Student: What surface does this nanobody cover on its target, a PEP-CTERM sorting domain-containing protein from Gammaproteobacteria?

The target is: MKHFTYALALAGLLGLNAGAQAAIVSVDVDRFEEGFQNIQDTTLDSAPVTDTVSLTPANGVATSRTVAINVLSYSAGATNQLTVTADPTVSLLDVINEVGEDSEVRVSWVIPASLIPNDAFNTFFRIAVLQSDGNDLSVEFLLNGTALGNFAVPGNTFNQDLLFTASAAQINAGGTLEMIINGQAGWDADFDDIGFAYETPTAAPEPVSLALFGAGLIGMRRLRRRAIPA

The starting nanobody is: EVQLVESGGGVVQPGGSLRLSCAASGFTFDDYILAWYRQAAGIERELIASIIQNGSKQYVDSVKGRFTISRDNSENTMYLQMNSLRAEDTGLYYCARFDFGDDPTVYWGQGTLVTVSS

Predicted structure:
Amino acid sequence: MKHFTYALALAGLLGLNAGAQAAIVSVDVDRFEEGFQNIQDTTLDSAPVTDTVSLTPANGVATSRTVAINVLSYSAGATNQLTVTADPTVSLLDVINEVGEDSEVRVSWVIPASLIPNDAFNTFFRIAVLQSDGNDLSVEFLLNGTALGNFAVPGNTFNQDLLFTASAAQINAGGTLEMIINGQAGWDADFDDIGFAYETPTAAPEPVSLALFGAGLIGMRRLRRRAIPA
Amino acid sequence: EVQLVESGGGVVQPGGSLRLSCAASGFTFDDYILAWYRQAAGIERELIASIIQNGSKQYVDSVKGRFTISRDNSENTMYLQMNSLRAEDTGLYYCARFDFGDDPTVYWGQGTLVTVSS
């Protein structure tokens, strides 16, 4: 009886792990662990300030990152400085607009072709907004000039992942991935790593409870990886 | 343990509407991205809609304009409003939670069946 109950409980535990589960294959594009950048725009003109750094595979699949920033407007009496810092010592992208300043930040990455299996599906890009100040902002992604989506991010957002659907064929074409960020005057935000994720056709549909148990312990460690706690 | 329980499936005529619900427990609902998957017979389950913690939404093209995902964080419940249903919308609909980190994982419930037929 106990042997039956244990085997049933184990099989039930596998089936009770939220009905079903599957690993998502995740690929880093940019961990922000390489390529220090600190750029500023203090002028109200149409010429963006740009900076480009090379990246290695240790930081993700992107081979370069370009930051292009432009102050669009400012309130009378405001300080007019936009600062963008990609800082490997804290592994984040930081955007600071001075009070009353509206700006656009464009971050683009060159990514190689043929990064995922041809039969990959349910594919998307992901970026984490670690925090934003009291001002609303928006985040748009483009791949080779094709819009993947746009998210409104309300002020005072913390630990928010954004997902941008793209097909496996789009990802495997490689090329230029671009993030465009804009917001209410004075917006500030920090962004964590960017990547993409996919699924592959499964021959064995059930996740293993033992692997999930290990992932649960690693999951508590993963939550600590996001330094801004919930 | 993470629990996701879908409800609201049923049989509906083409052009009709259904509203699916997902009751969640065993985790801090507000901290996670949620999604709806659907699975038609003989094909892999398809991610069709996602909603981030603040209510912002994404849809695949096949449902955009017809389906609306929403969440009520105070009730730990996610919804899918399905309008203008078509025969190809027939399938098992799963509520899902994404768990991002070192070993990203999607969890989903048992599903609720939607049948669109005349």
């Amino acid at each position: 009886m106990k042997h039956f109950t244990y085997a049933l409980a184990l099989a039930g535990l596998l089936g009770l792990n939220a009905g079903a589960q599957a690993a998502i294959v995740s690929v880093d594009v940019d961990r922000f662990e390489e390529g220090f950048q600190n750029i500023q725009d203090t002028t109200l003109d149409s010429a963006p300030v740009t900076d480009t750094v090379s990246l290695t595979p240790a930081n993700g699949v992107a081979t370069s990152r370009t930051v292009a920033i432009n102050v669009l407007s400012y309130s009378a009496g405001a300080t007019n400085q936009l600062t963008v810092t990609a800082d490997p010592t804290v592994s984040l992208l930081d955007v600071i607009n001075e009070v009353g300043e509206d700006s656009e930040v464009r971050v683009s990455w060159v990514i190689p072709a043929s990064l995922i299996p041809n039969d990959a599906f349910n594919t998307f890009f992901r970026i984490a907004v670690l925090q934003s100040d009291g001002n609303d902002l928006s985040v748009e992604f483009l791949l080779n000039g094709t819009a993947l989506g746009n998210f409104a991010v309300p002020g005072n957002t913390f630990n928010q992942d954004l997902l941008f659907t793209a097909s496996a064929a789009q990802i495997n074409a490689g090329g230029t991935l671009e993030m465009i960020i804009n917001g209410q005057a004075g917006w500030d935000a920090d962004f964590d790593d960017i990547g993409f994720a996919y699924e592959t056709p499964t021959a064995a549909p059930e996740p293993v409870s033992l692997a999930l148990f290990g992932a649960g312990l690693i999951g508590m460690r993963r939550l600590r990886r996001r330094a801004i706690p919930a | 343990e993470v629990q996701l329980v879908e409800s609201g499936g049923g049989v509906v005529q083409p052009g009709g509407s259904l509203r699916l619900s997902c009751a969640a427990s065993g985790f801090t609902f507000d901290d996670y991205i949620l999604a709806w998957y659907r699975q038609a017979a003989g094909i892999e389950r398809e991610l069709i809609a996602s909603i981030i913690q603040n209510g912002s939404k994404q849809y695949v093209d096949s449902v955009k304009g017809r389906f609306t995902i929403s969440r009520d964080n105070s009730e730990n419940t996610m919804y899918l409003q399905m309008n203008s249903l078509r025969a190809e919308d027939t399938g098992l609909y799963y509520c899902a939670r994404f768990d991002f980190g070192d070993d990203p994982t999607v969890y989903w419930g048992q599903g609720t069946l939607v049948t669109v037929s005349s």

Tutor: It covers a face of strands bearing the target's hydrophobic F124, F151 and L163 and polar Q160, along with nearby loops and the stretch from A20 to I24. All structures and outcomes here are computed, and none is measured. Numbering runs sequentially along each chain, without an antibody scheme.

Student: What does N54T do in the binder's CDR2?

Tutor: Predicted affinity stays about the same. Threonine still rests against target P154 but lacks N54's backbone hydrogen bond to target Q160, which appears dispensable here. N54 stays.

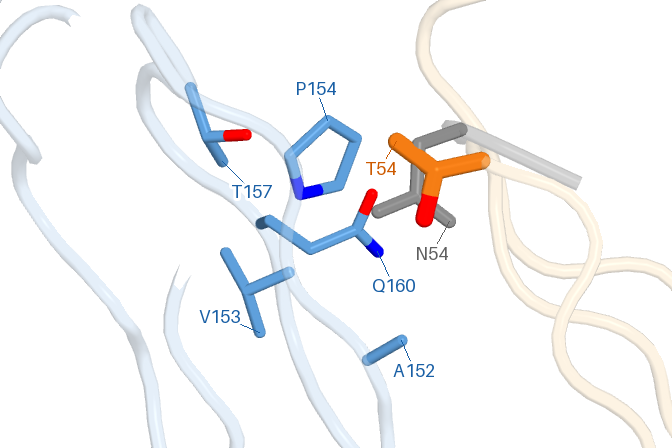
N54T near target P154 and Q160, with the old side chain gray, the new one orange and target residues blue. Dashes in these pictures mark polar contacts in a single prediction; the discussion ignores those that don't recur across predictions.

Student: What about D31W+D103M, in CDR1 and CDR3?

Tutor: Predicted affinity decreases sharply. Binder D31 has no stable contact and D103 only grazes target R222, so lost contacts hardly explain it. The variant cannot be placed reliably, and neither hydrophobic replacement can be blamed alone.

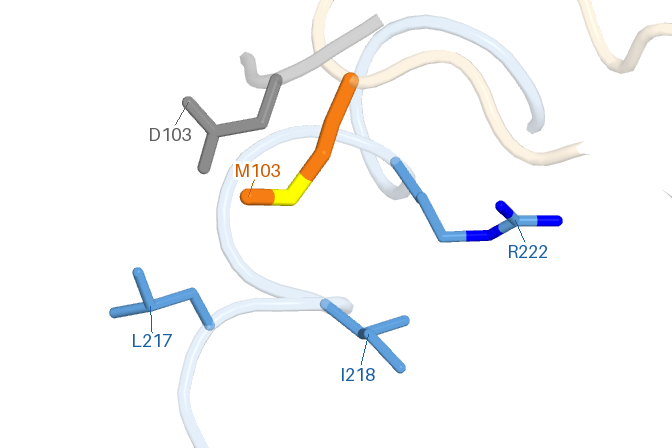
D103M with target L217, I218 and R222.

Student: And D102Q+T105I, both in CDR3?

Tutor: There is little change in predicted affinity. Binder position 102 brushes target L223 instead of R222, and isoleucine lies against target Q21 as threonine does. Binder Y37 loses its hydrogen bond to target E199. Neither replacement is kept.

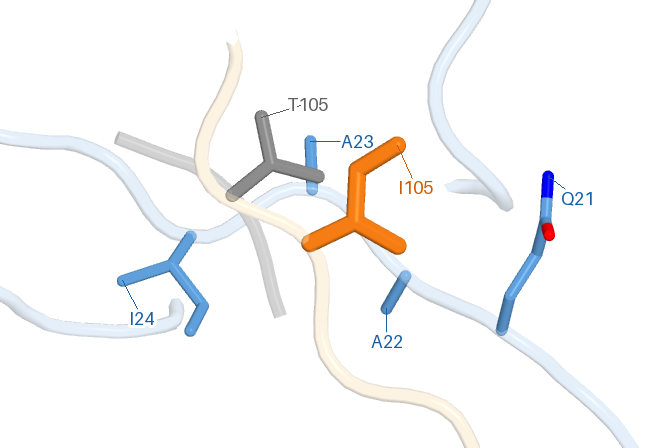
T105I beside target Q21 through I24.

Student: How does Q58F+G101E fare, in CDR2 and CDR3?

Tutor: It brings a large decrease in predicted affinity. Binder Q58 originally leans on target F151, while G101 has no regular partner. An aromatic ring might seem suited to F151, but no trustworthy arrangement emerges to show what either replacement does.

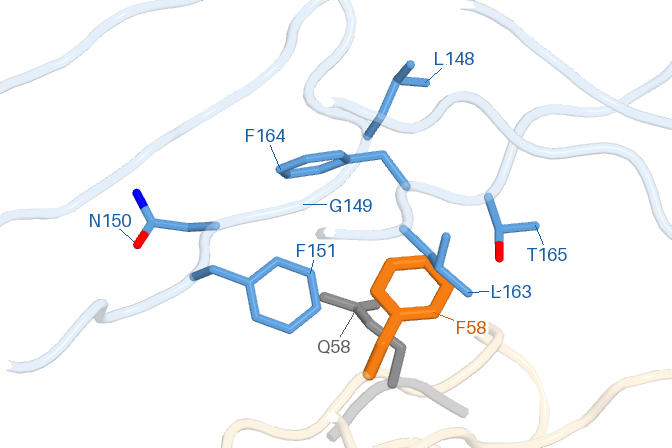
Q58F among target F151, L163 and F164.

Student: What follows from S50R+Y107R, in the same two loops?

Tutor: Predicted affinity decreases steeply. Binder S50 just reaches target L163, and Y107 lies on target Q21. Long, charged arginines may fit these places poorly, though the modelled complex is too uncertain to tell. The starting sequence remains the working design.

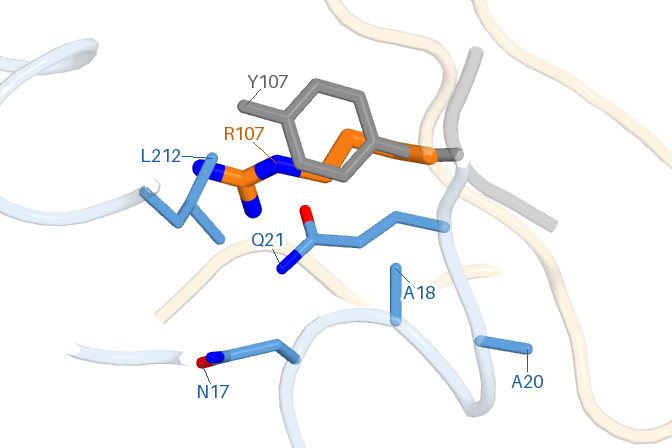
Y107R laid onto the earlier design's pose, near target A20 and Q21.

Student: What happens with P104I+V106A in CDR3?

Tutor: Predicted affinity increases, and this becomes the working design. I104 gives up proline's backbone hydrogen bond with target I24 but touches both I24 and S26. The smaller A106 keeps the backbone bond with target A22 while shedding valine's packing against A22 and I24.

Elsewhere, binder Y37 and R45 lose their polar links to target E199, and binder W108 its backbone bond with target A20. Isoleucine's longer nonpolar reach may outweigh these losses, but the two replacements cannot be separated.

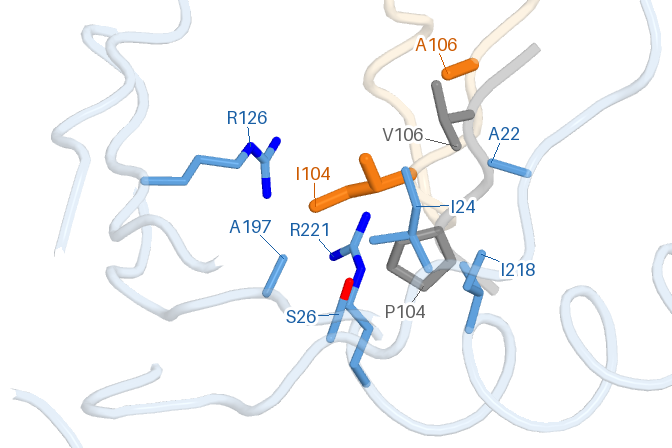
P104I+V106A with target A22, I24 and S26.

Student: Does D103E in CDR3 matter?

Tutor: Predicted affinity holds level. The binder shifts, but neither acidic side chain holds a contact with the target, so D103 stays.

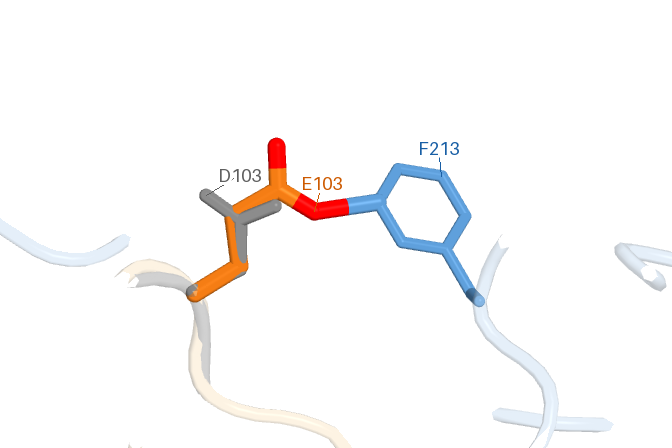
D103E and target F213, with the old binder laid onto the new pose.

Student: And Q53I in CDR2?

Tutor: This decreases predicted affinity. Glutamine hydrogen-bonds to target Q160, whereas isoleucine only presses against it in a shifted pose. The target's amide probably prefers a hydrogen-bonding partner, and Q53 is retained.

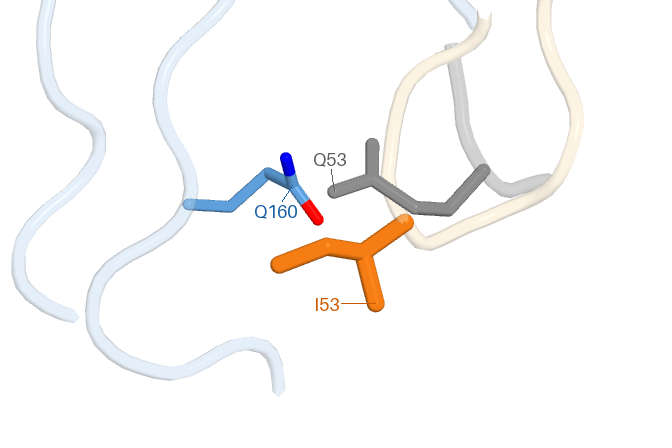
Q53I beside target Q160.

Student: What does Q58L do?

Tutor: Predicted affinity decreases, so Q58 stays. Leucine leaves target F151 for L163, F164 and T165 as the binder moves, and binder W108 replaces T105 against target Q21. Hydrophobic neighbours apparently do not guarantee that a hydrophobic side chain suits this position.

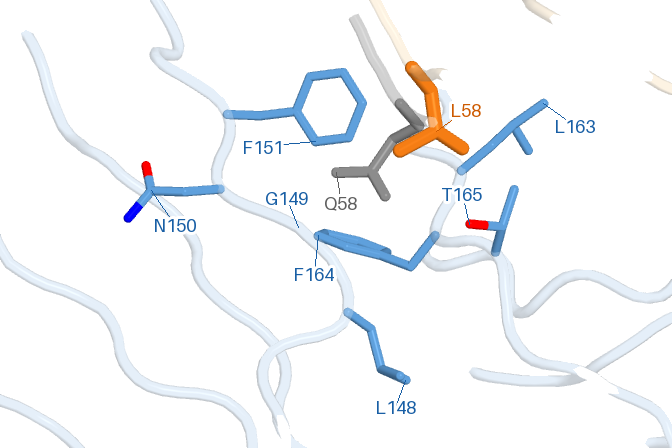
Q58L with target F151, L163, F164 and T165.

Student: How about Q58I+Y107T?

Tutor: The decrease in predicted affinity is large. I58 keeps target F151 and adds L163, but the short T107 loses tyrosine's packing against target G19 and Q21 and its hydrogen bond to Q21. The pose moves, and binder A106 loses its backbone bond with target A22. Either replacement could be responsible, and both are dropped.

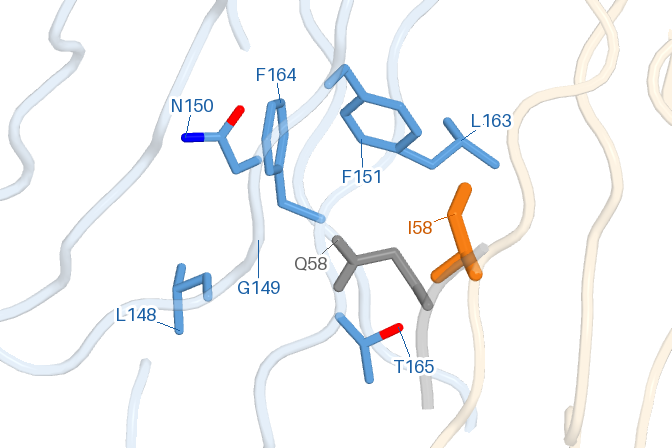
Q58I near target F151 and L163.

Student: What comes of D102E?

Tutor: Predicted affinity is essentially unchanged. Aspartate only skims target R221 and R222, and glutamate finds no lasting partner, suggesting that charge pairing matters little here. Binder L47 gains contact with target F124, but the working design stays as it is.

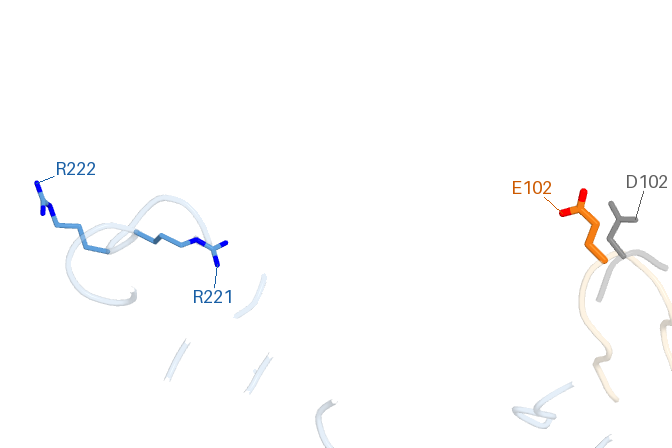
D102E with target R221 and R222.

Student: And Q58F+F100H, in CDR2 and CDR3?

Tutor: Predicted affinity decreases greatly, and the pair is discarded. In the working design, Q58 meets target F151, and F100 lies across target R126, D161 and L163. The smaller, more polar histidine may cover that patch poorly. However, the variant has no dependable pose, and Q58F also appears in an earlier design with a large decrease.

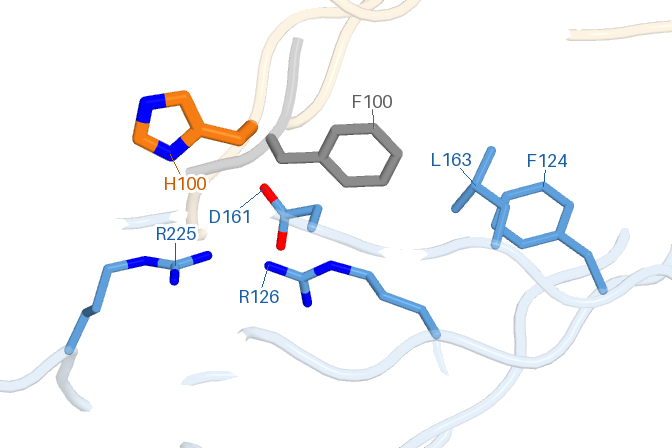
F100H laid onto the earlier design's pose, among target F124, R126, D161 and L163.

Student: What does S56G do in CDR2?

Tutor: Predicted affinity increases greatly, and G56 joins the working design. Serine sits against target F151, which glycine scarcely reaches. The binder resettles, with its L47 meeting target F124 and its Q58 touching target L163 and hydrogen-bonding to the backbone of target L148. Binder T105, A106 and W108 lose contacts with target Q21 and A22. Removing the side chain, or freeing the backbone, plausibly lets the binder sit better on the strands.

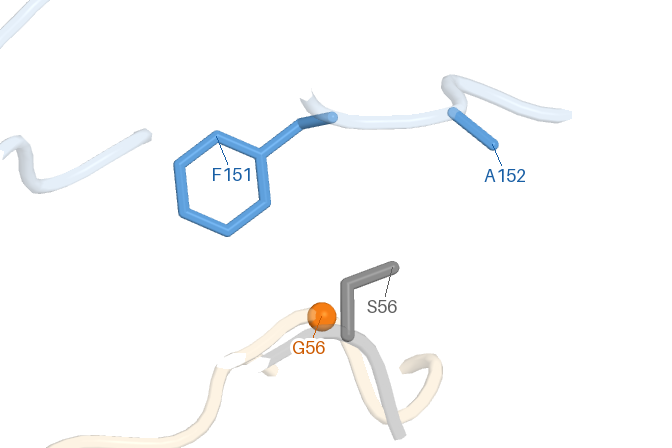
S56G beside target F151 and A152.

Student: What about I33T+Q58N, in CDR1 and CDR2?

Tutor: The pair increases predicted affinity and is carried forward. T33 preserves isoleucine's packing against target D161 and L163 and adds a hydrogen bond to the D161 backbone. The shorter N58 stays on target F151, while its hydrogen bonds move from the target backbone at L148 and T165 to N150 and L163.

As the pose adjusts, binder D31 gains a backbone hydrogen bond to target Q160, and binder Y37 takes over target N122 from R45 and L47. Small polar side chains seem to suit the accessible backbone of these strands, though neither replacement earns the credit alone.

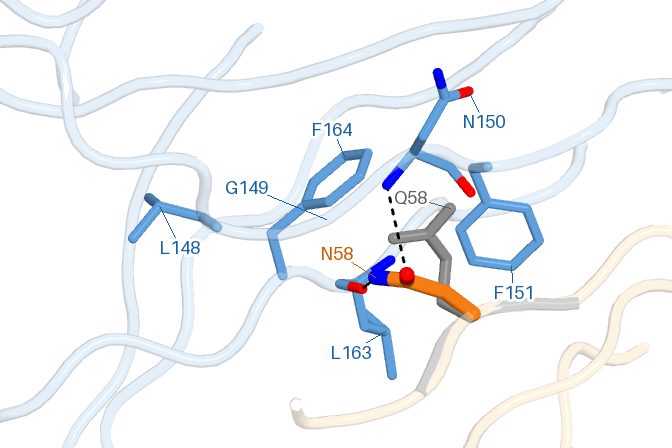
Q58N near target N150, F151 and L163, with the old binder laid onto the new pose.

Student: How does D30S+D31L in CDR1 turn out?

Tutor: It leaves predicted affinity about where it is. S30 loses a faint contact with target Q160, and binder T33 gains a hydrogen bond to that residue. L31 keeps its own bond to Q160, presumably because it uses the binder's backbone. Both aspartates stay.

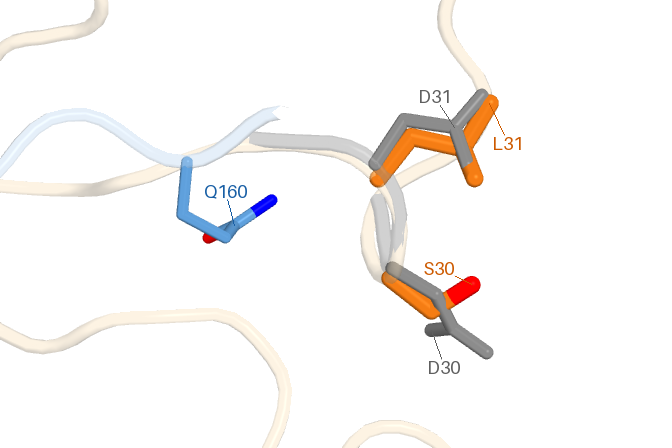
D30S+D31L near target Q160, with the old binder laid onto the new pose.

Student: And Q53R+D102N?

Tutor: Predicted affinity decreases, so neither is adopted. R53 keeps the backbone hydrogen bond to target Q160 but loses glutamine's packing there and its bond to the backbone of target F158. N102 loses a marginal contact with target S26, and binder I52 parts from target V153. Given Q53I, losing glutamine is the likelier cause, though this design does not isolate it.

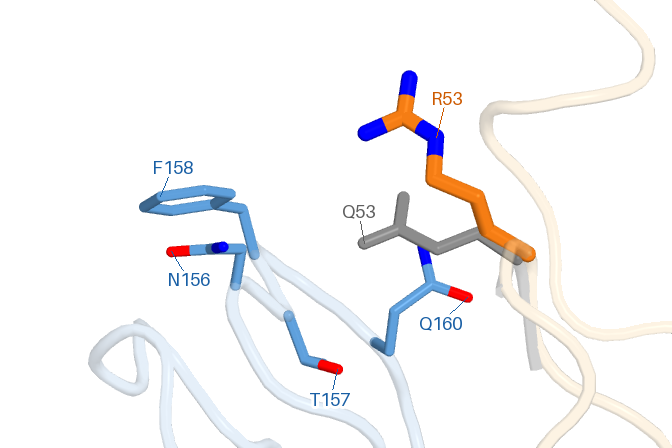
Q53R with target T157, F158 and Q160.

Student: Which design comes out best overall?

Tutor: The one carrying I33T+S56G+Q58N+P104I+V106A. Its predicted affinity is far above that of the start, and its interface is modelled with confidence.

Its sequence is: EVQLVESGGGVVQPGGSLRLSCAASGFTFDDYTLAWYRQAAGIERELIASIIQNGGKNYVDSVKGRFTISRDNSENTMYLQMNSLRAEDTGLYYCARFDFGDDITAYWGQGTLVTVSS

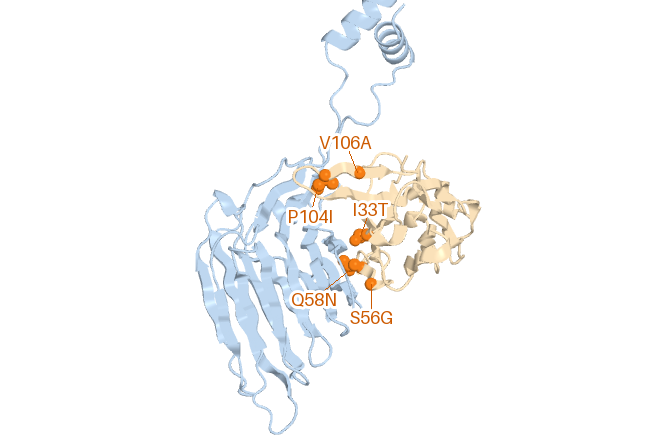
The whole final complex, with the target pale blue, the binder pale orange and side chains that differ from the start as orange spheres.

Student: So what does this target want from a binder?

Tutor: The predictions favor a hydrophobic centre bordered by hydrogen bonds. Binder L47, F98 and F100 gather around target L163, with L47 and F100 also covering F124. Binder I52 lies on target F151 and V153, and I104, introduced with A106, reaches target I24 and S26. In the framework, Y37 bonds to target N122 and R45 pairs with target E199.

They also favor glycine at binder position 56 and neutral polar side chains that reach the target's backbone: threonine at 33, glutamine at 53 and asparagine at 58. They argue against hydrophobic replacements at 53 or 58 and, less certainly because the evidence comes from pairs, against arginine at 53 or replacing F100 or Y107. Swapping one acid for another at 102 or 103 offers no predicted gain.